Learning a binding site one mutation at a time: a minibinder against a DUF2195 family protein

The target is a DUF2195 family protein from Massilia: MMVIRSKLIQSAVLAVLGGGAAVSSAHAGEVTFQNSLRACVTITDVKISTQANLVLASTNIQMRKSIAECRCLSAVANYTSSVDAGGVRDVLQSGSIVLLSGGAKTFVLASDPTSVANKRVQVTLSCAGPL
The starting binder, an 88-residue helical minibinder, is: SKKRKIAIENLPFLPGMLEKNGEDPEEFGEFLETNKDAIVAYLLDEDDASFLQAVANSFKSKKKAEKLIKILEKFRKSLQKVLKQEEQ

The predicted pose of the binder on its target:
Amino acid sequence: MMVIRSKLIQSAVLAVLGGGAAVSSAHAGEVTFQNSLRACVTITDVKISTQANLVLASTNIQMRKSIAECRCLSAVANYTSSVDAGGVRDVLQSGSIVLLSGGAKTFVLASDPTSVANKRVQVTLSCAGPL
Amino acid sequence: SKKRKIAIENLPFLPGMLEKNGEDPEEFGEFLETNKDAIVAYLLDEDDASFLQAVANSFKSKKKAEKLIKILEKFRKSLQKVLKQEEQ
């Protein structure tokens, strides 16, 4: 993880205007996956982006074997995205993905980029319950 | 068809669903293999009659037949969620 601490740059000219300009500084810090299905699937090529206020993790999933062999009751897997907020685990997003075949899978980590700004995001992946 | 391929790929989850609902998957193994096409057609909402007849022919207990049908209805709903997401 690289943390760039920008010094307060006191530009005498337009410092106030620069400080007020479109401060869209929300970006995720480190994102880690807690993959309880790792005997069945591998998550690789993780890329974080922000689109239309959604924070997304684009990934590549490699299927080692069916998640039925990891005791899942369906091909649907659940995930949660959370951050540590003052010692309390704060869940930002929950969703599901289908794990029948590998390939590109996108996780929605947050619906507000400020929720993840400079925070460690933990994504958990597990079997969905029965439907 | 793509939907049929997906349905077939989901059949490995059925033993776990049976066990979760109090049935012994081993008891249903021959039924599942023998009637795979009827089961797949039922799961895809294409033909209920063949599956229901197969159940009636294979299980003398009305209570067991009805329970199996209810479990397969749950499994069908789970498959519909998978199909919906795979169409995106």

Nothing here has been tested in the laboratory: the structures and the binding effects are all computed, not measured.

The site on the target has two parts. One is a loop region, Ser66 to Ala75, mostly small and greasy but with a positive charge at Arg71. The other is a strand surface around Val76, Ser96 and Val98, with Leu100 and Leu131 nearby. In the starting model, binder helix 1 sets Phe13 into the loop region, touching Ile67, Ala68, Cys72, Leu73, Ser74 and Ala75. Binder helix 4 covers the strands through Lys81, Val82, Gln85 and Glu86. Each step below mutates the reference, meaning the best design so far, and a mutation is kept only if the predicted binding improves.

Problem. The first step combines Phe13→Asn on helix 1 with Gln85→Asp on helix 4. Phe13 fills the loop region, while Gln85 hydrogen-bonds to target Ser96 and touches Val98. Can two smaller polar side chains do these jobs?

Solution. Predicted binding is greatly reduced, so the reference stays as it is. The model offers no reliable placement for either new residue. A likely reason is that Asn is too small and polar for a greasy surface, though the pair doesn't show which mutation costs more.

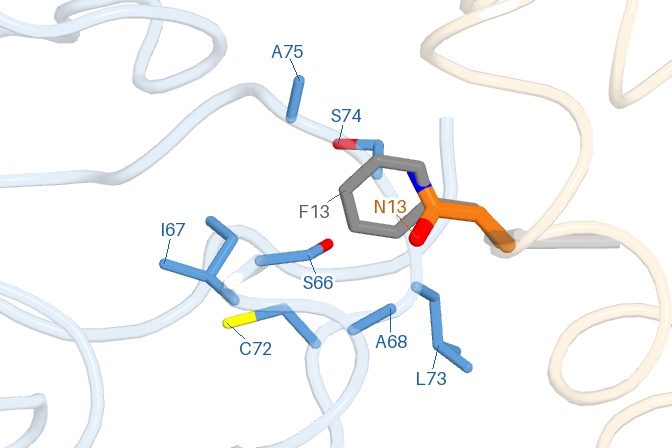
Phe13→Asn laid onto the earlier pose, with the old side chain in gray, the new one in orange and target residues Ser66, Ile67, Ala68, Cys72, Leu73, Ser74 and Ala75 in blue. Dashes in these pictures mark polar contacts in a single prediction; the text follows the consensus of the predictions, so the two can differ.

Problem. Next come Gly16→Ala on helix 1 and Val82→Ala on helix 4. Gly16 makes only slight contact with target Leu73; Val82 rests against Val98. What does a methyl group do in each place?

Solution. This is a far poorer predicted binder, and the reference is unchanged. Neither alanine is placed with confidence. Ala82 offers less greasy surface to Val98, which may contribute, but the effect of Ala16 can't be separated from it.

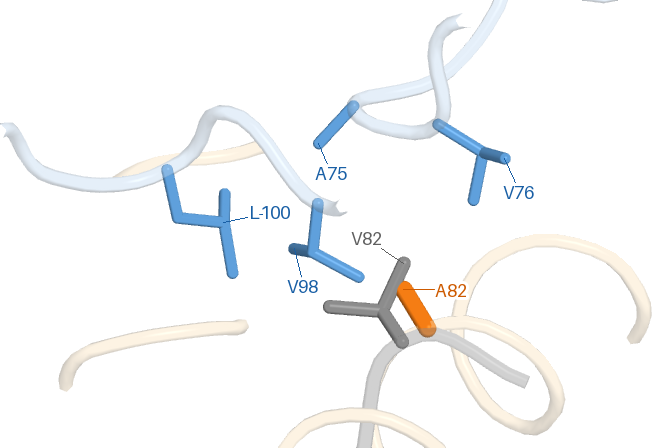
Val82→Ala on helix 4, with target residues Ala75, Val76, Val98 and Leu100.

Problem. Lys81→Met is tried alone. Lys81, on helix 4, lies against target Val76 and Leu131. Would an uncharged, greasy chain of similar length serve better?

Solution. Predicted binding is essentially unchanged, and Lys81 stays. Met81 still touches Leu131 but no longer Val76. Perhaps the greasier side chain makes up for the lost contact.

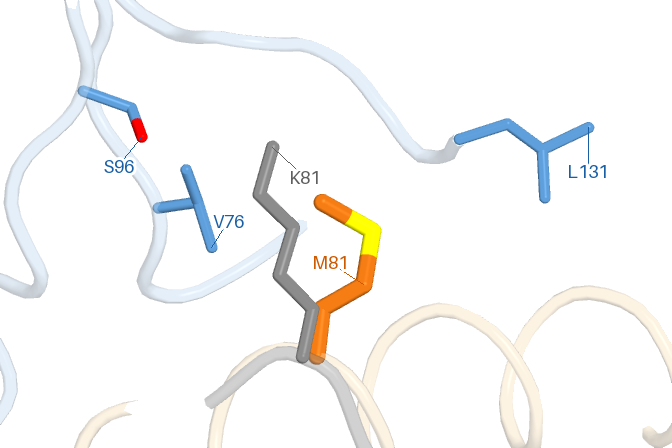
Lys81→Met, with target residues Val76, Ser96 and Leu131.

Problem. Phe13→Ser now stands by itself, replacing the large ring that touches six target residues with a very small polar group. How much rests on this one position?

Solution. A great deal: the predicted loss is large, and Phe13 is retained. Ser13 has no dependable modelled position. The simplest inference is that serine leaves most of the greasy contact surface unfilled.

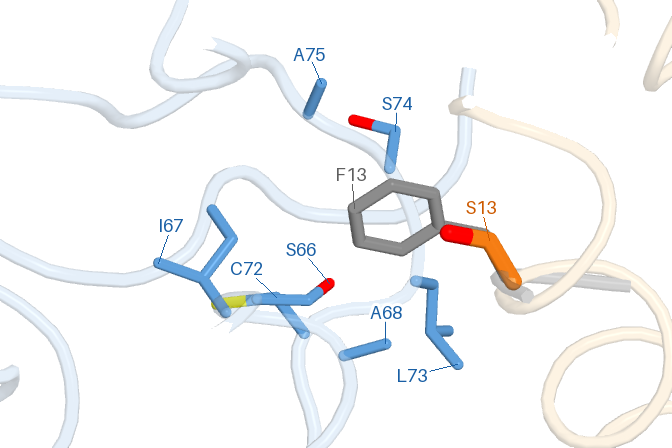
Phe13→Ser laid onto the earlier pose, with target residues Ser66, Ile67, Ala68, Cys72, Leu73, Ser74 and Ala75.

Problem. Phe13→Thr is paired with Lys81→Arg. Threonine brings back a methyl group at the loop region, and arginine keeps the positive charge beside Val76 and Leu131. Is that enough?

Solution. The pair scores far below the reference in the prediction and is dropped. Neither residue settles into a confident pose. Thr13 is probably still too small, but the share due to Arg81 is unknown.

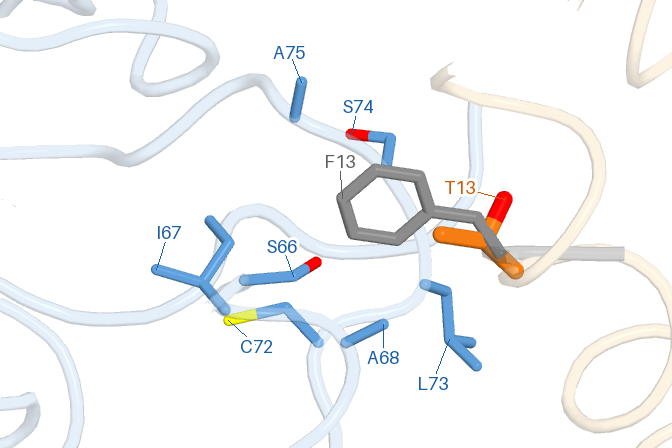
Phe13→Thr laid onto the earlier pose, with target residues Ser66, Ile67, Ala68, Cys72, Leu73, Ser74 and Ala75.

Problem. Gly16→Asn is made alone. Gly16 has no side chain and only grazes Leu73 on the target loop. What could an amide group find here?

Solution. The predicted gain is large, and Asn16 enters the reference. Its side chain hydrogen-bonds to the target backbone at Ala68 and Cys72 and lies against Arg71. These new polar contacts are the likely source of the gain.

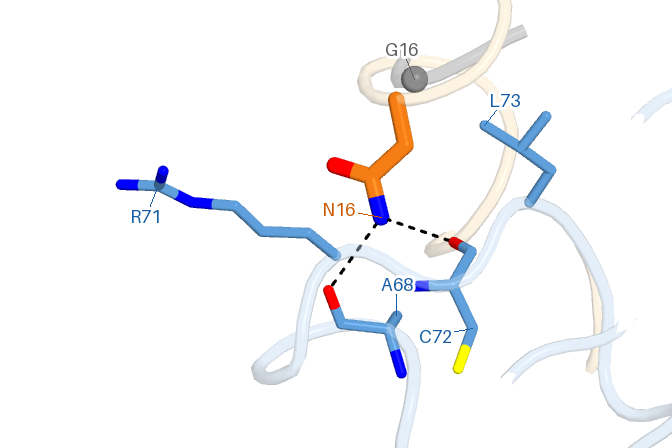
Gly16→Asn, with target residues Ala68, Arg71, Cys72 and Leu73.

Problem. Glu30→Asp shortens an acidic side chain on helix 2. Glu30 has no steady contact with the target. Should the change matter?

Solution. The predicted effect is close to nil, so Glu30 remains. Asp30 makes no steady target contact either, which fits a residue that keeps its charge and sits away from the interface.

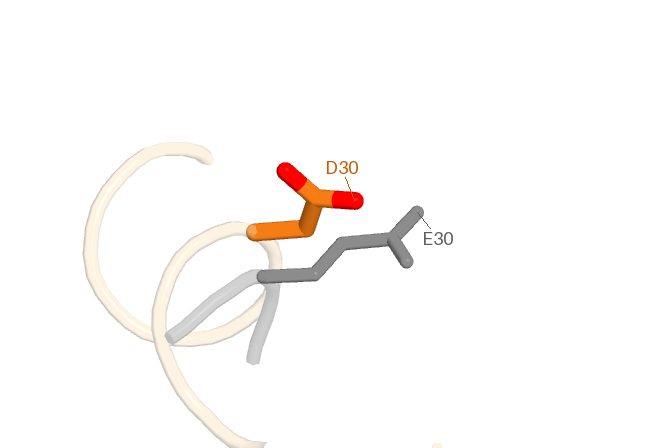
Glu30→Asp on helix 2, with no target residue close enough to be drawn.

Problem. Phe13→Met is tested with Asn16 in place. Methionine is greasy and fairly long, unlike the polar residues tried here before. Can it replace the ring against Ile67, Ala68 and the Cys72 to Ala75 stretch?

Solution. Predicted binding falls sharply, and Phe13 stays. No trustworthy pose emerges for Met13. Greasiness alone seems insufficient; the flat aromatic ring may be what suits this surface.

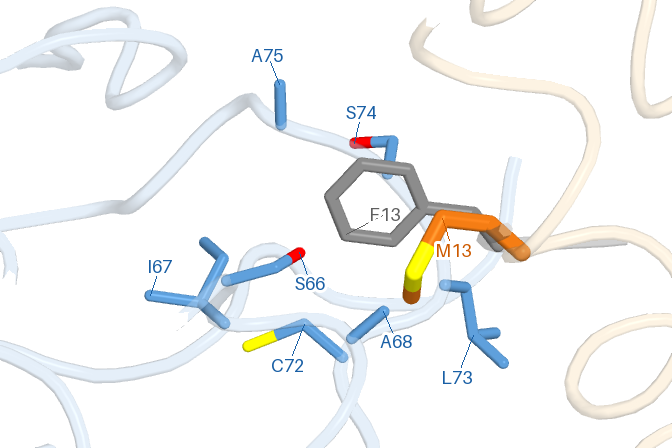
Phe13→Met laid onto the earlier pose, with target residues Ser66, Ile67, Ala68, Cys72, Leu73, Ser74 and Ala75.

Problem. Lys20→Glu reverses a charge on helix 1, where Lys20 touches target Leu73. Ser78→Val, on helix 4, replaces a small polar residue resting on Leu131. What do the two do together?

Solution. Predicted binding is improved, and both mutations join the reference. Glu20 still touches Leu73, while Val78 reaches Ser74 as well as Leu131. Gln85 loses its hydrogen bond to Ser96. Valine's greasier surface beside Leu131 may help, but the pair leaves the credit unassigned.

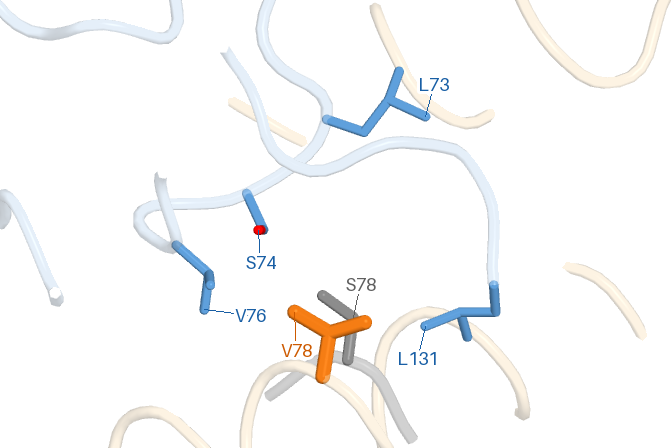
Ser78→Val, with target residues Leu73, Ser74, Val76 and Leu131.

Problem. Phe13→Met returns, this time with Glu20 and Val78 present. Phe13 has the same six target contacts as before. Does the altered surrounding make methionine acceptable?

Solution. It does not: this is again a far poorer predicted binder, and Phe13 is kept. Met13 still lacks a confident placement. The repeat supports the inference that a flexible greasy chain is no substitute for the ring.

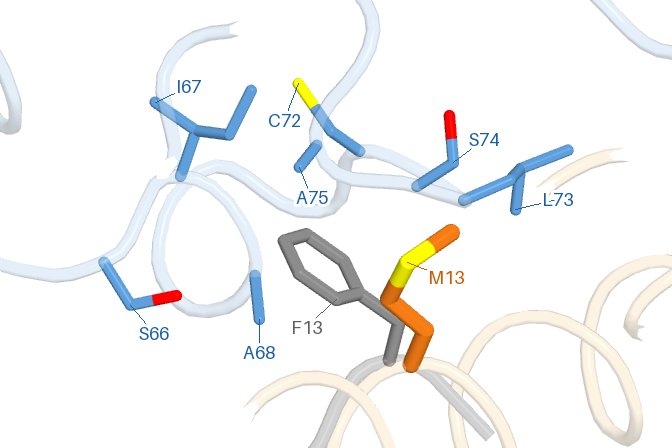
Phe13→Met in the updated reference, laid onto the earlier pose, with target residues Ser66, Ile67, Ala68, Cys72, Leu73, Ser74 and Ala75.

Problem. Phe13→His keeps an aromatic ring but makes it smaller and polar. Phe13 touches greasy side chains, yet there is also target backbone nearby. Which matters more?

Solution. The predicted effect is negative, though not among the largest losses, and the reference holds. His13 keeps every contact except the one with Ala75's side of the pocket, and hydrogen-bonds to the backbone of Cys72, Ser74 and Ala75. Asn10 gains a hydrogen bond to Ala75's backbone too. Presumably the polar ring is less at home against greasy neighbours, and the added bonds don't compensate.

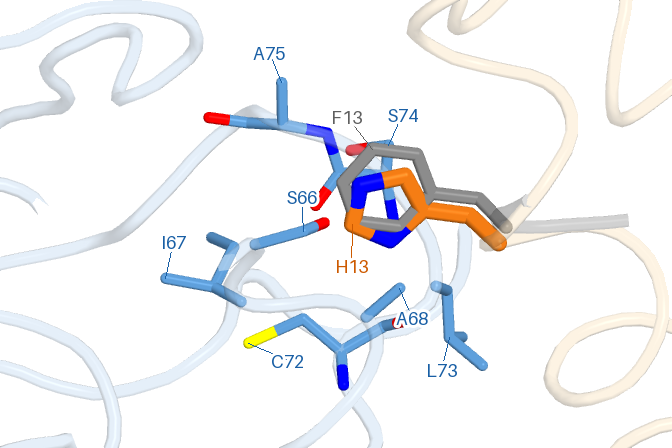
Phe13→His, with target residues Ser66, Ile67, Ala68, Cys72, Leu73, Ser74 and Ala75.

Problem. Met17→Ser and Glu19→Asp both fall on helix 1. Met17 lies on target Leu73, and Glu19 forms a salt bridge with Arg71. Can both side chains shrink?

Solution. Predicted binding holds level, so neither mutation is adopted. Ser17 hydrogen-bonds to Leu73's backbone, and Asp19 preserves the salt bridge. Keeping the negative charge opposite Arg71 may explain why so little changes.

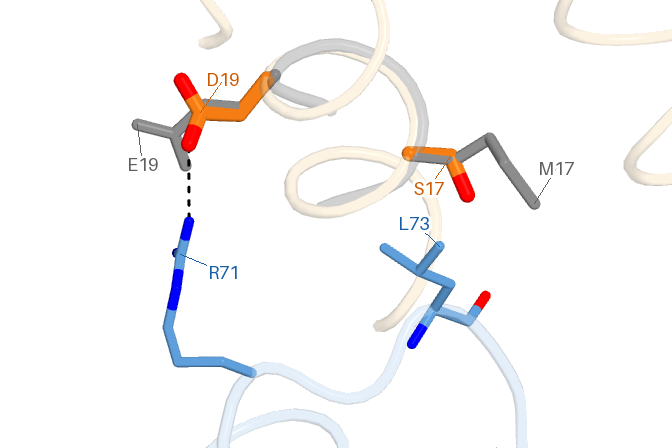
Met17→Ser and Glu19→Asp, with target residues Arg71 and Leu73.

Problem. Asn10→Asp adds a negative charge on helix 1, where Asn10 makes slight contact with Ala75 and Leu100. Gln85→Tyr puts a large ring on helix 4 where Gln85 touches Val98. Is either site ready for this?

Solution. The combination scores far below the reference in the prediction, and both mutations are discarded. The model can't place either one securely. Tyrosine's bulk and aspartate's charge are both possible causes, and nothing here separates them.

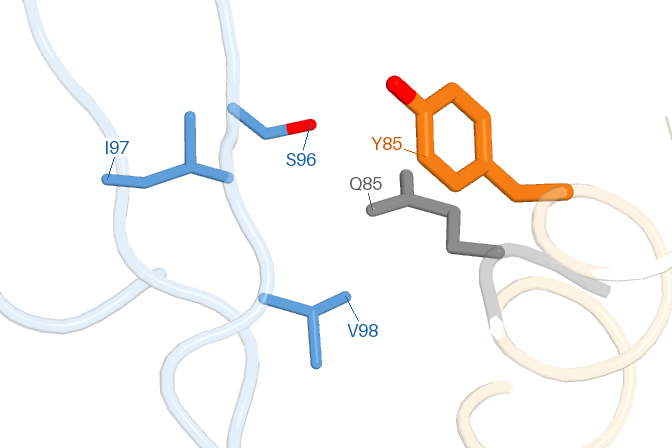
Gln85→Tyr laid onto the earlier pose, with target residues Ser96, Ile97 and Val98.

Problem. Asn10→Ser and Met17→Ala trim helix 1 twice. Asn10 only brushes Ala75 and Leu100, whereas Met17 rests on Leu73. Does less side chain mean less binding?

Solution. Not here: the result is a better predicted binder, and Ser10 and Ala17 are carried forward. Ser10 has no steady target contact, and Ala17 only grazes Leu73 and Leu131. Elsewhere Phe75 gains contact with Leu131, while Val78 lets go of Ser74. These mixed changes don't clearly explain the gain.

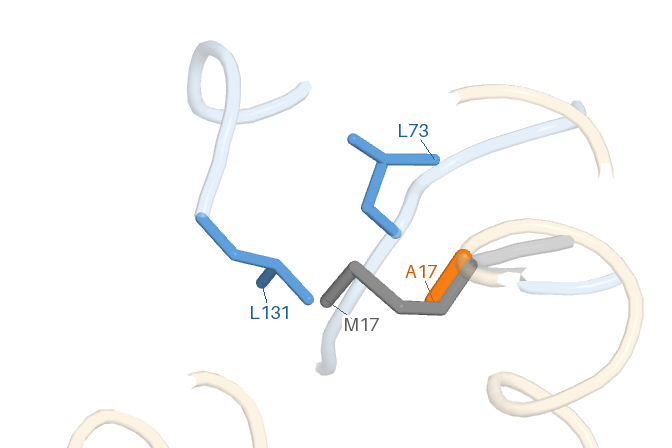
Met17→Ala, with target residues Leu73 and Leu131.

Problem. Glu19→Gly removes the partner of Arg71, and Phe75→Ile swaps the ring on Leu131 for a smaller greasy group. What do these contacts contribute?

Solution. Predicted binding is reduced, and the reference keeps Glu19 and Phe75. Gly19 has no steady target contact, Ile75 only skims Leu131, and Val78 loses Leu131 as well. Losing the charge pair with Arg71 is one plausible cause, but the smaller residue 75 may share the blame.

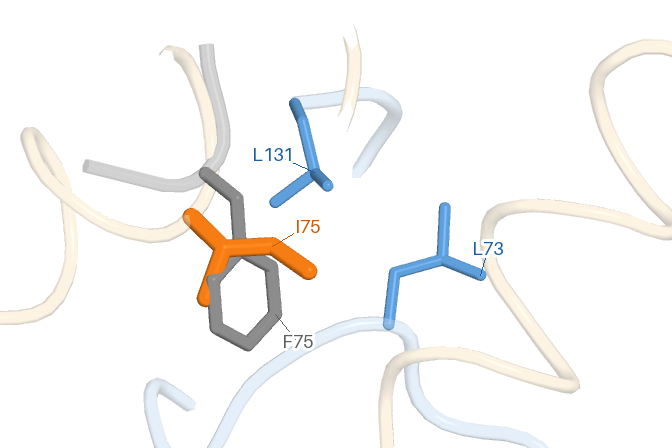
Phe75→Ile, with target residues Leu73 and Leu131.

Problem. Glu9→Lys reverses a charge at the edge of helix 1, where Glu9 makes slight contact with Leu100. Will a longer, positive side chain do more?

Solution. The prediction barely moves, and Glu9 stays. Lys9 lies more fully against Leu100, and Glu86 now touches it too. Evidently the extra contact at this spot brings no predicted benefit.

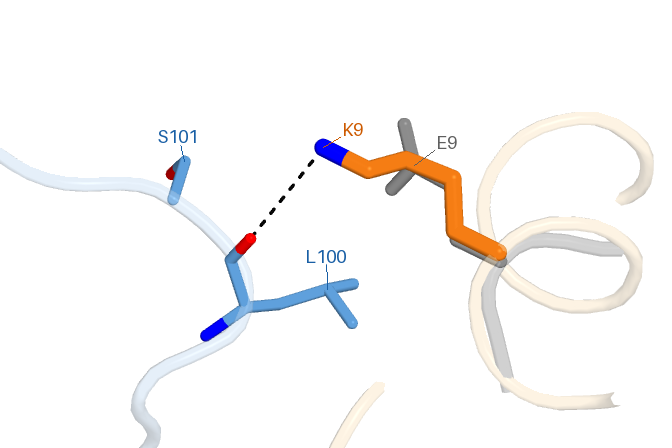
Glu9→Lys, with target residues Leu100 and Ser101.

Problem. Pro12→Phe and Phe13→Leu effectively move the ring one position along helix 1. Pro12 only grazes Ala68, while Phe13 holds its usual six contacts. Can the neighbour take over?

Solution. There is a large predicted loss, and the reference is unaltered. Neither Phe12 nor Leu13 has a reliable pose. Leucine's lack of a ring may matter, as may the bulk added at position 12.

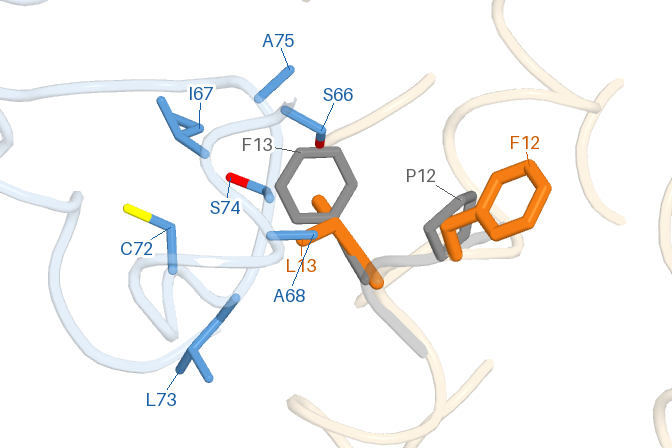
Pro12→Phe and Phe13→Leu laid onto the earlier pose, with target residues Ser66, Ile67, Ala68, Cys72, Leu73, Ser74 and Ala75.

Problem. Asn16→Leu replaces the side chain that hydrogen-bonds to the backbone of Ala68 and Cys72. Phe75→Met replaces the ring on Leu131. Could greasier or more flexible groups hold the same ground?

Solution. Predicted binding drops steeply, and both mutations are rejected. Leu16 still touches Ala68 and Arg71 but can't form the hydrogen bonds, a likely part of the cost. Met75 only skims Leu131, and Val78 loses that contact, so residue 75 may also contribute.

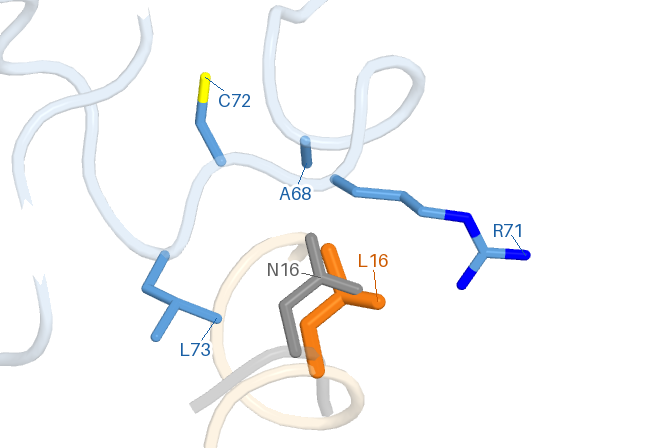
Asn16→Leu, with target residues Ala68, Arg71, Cys72 and Leu73.

Problem. Phe75→Trp enlarges the ring on Leu131, and Glu86→Phe replaces an acidic residue resting on Val98 with an aromatic one. Does more aromatic surface help helix 4?

Solution. The pair is a much poorer predicted binder, and the reference stands. Yet Trp75 keeps Leu131 and adds a hydrogen bond to Leu73's backbone, and Phe86 still touches Val98. The contacts don't explain the loss.

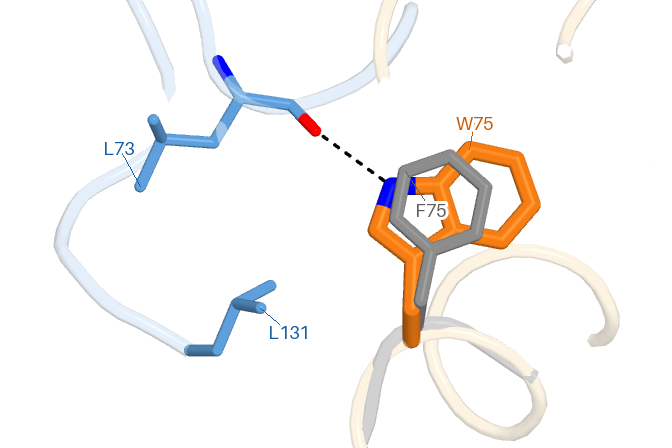
Phe75→Trp, with target residues Leu73 and Leu131.

The best design therefore carries Asn10→Ser, Gly16→Asn, Met17→Ala, Lys20→Glu and Ser78→Val. It is predicted to bind far better than the start, and its modelled interface is a confident one: SKKRKIAIESLPFLPNALEENGEDPEEFGEFLETNKDAIVAYLLDEDDASFLQAVANSFKSKKKAEKLIKILEKFRKVLQKVLKQEEQ

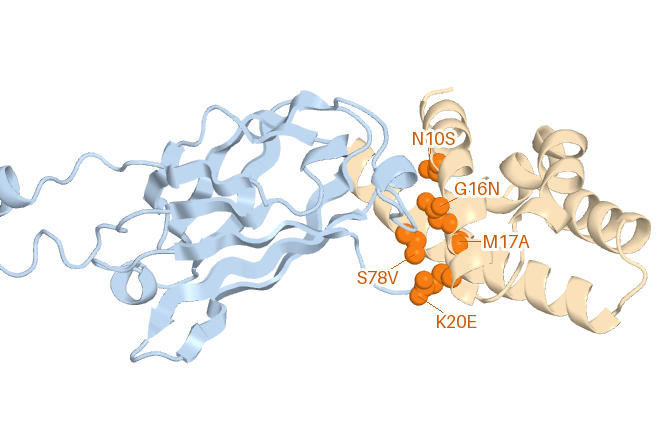
The whole final complex, with the target in pale blue, the binder in pale orange and the side chains that differ from the start as orange spheres.

What does this target want from a binder? The predictions favor phenylalanine at position 13, set among Ile67, Ala68 and the Cys72 to Ala75 stretch. Serine, methionine and histidine each lose when tried alone there; asparagine, threonine and leucine lose in pairs. At position 16 they favor asparagine, whose side chain reaches the target backbone at Ala68 and Cys72. This is the clearest gain, since it was made alone.

Near Arg71, an acidic residue at position 19 looks sensible: aspartate keeps the salt bridge at no predicted cost, while glycine loses it in a poorer pair. Against Leu131, phenylalanine at 75 beats the pairs containing isoleucine, methionine or tryptophan, though none isolates that position. Valine at 78 and glutamate at 20 arrive together in an improvement, as do serine at 10 and alanine at 17, so their separate worth is open.

Along the strands, Val82, Gln85 and Glu86 all rest on Val98. Pairs that alter them do badly, which argues for caution rather than a firm rule. Position 81 accepts methionine, and positions 9 and 30 tolerate the changes tried. The main things to avoid are losing the ring at 13, giving up the polar side chain at 16, and assuming that more contacts always mean better predicted binding.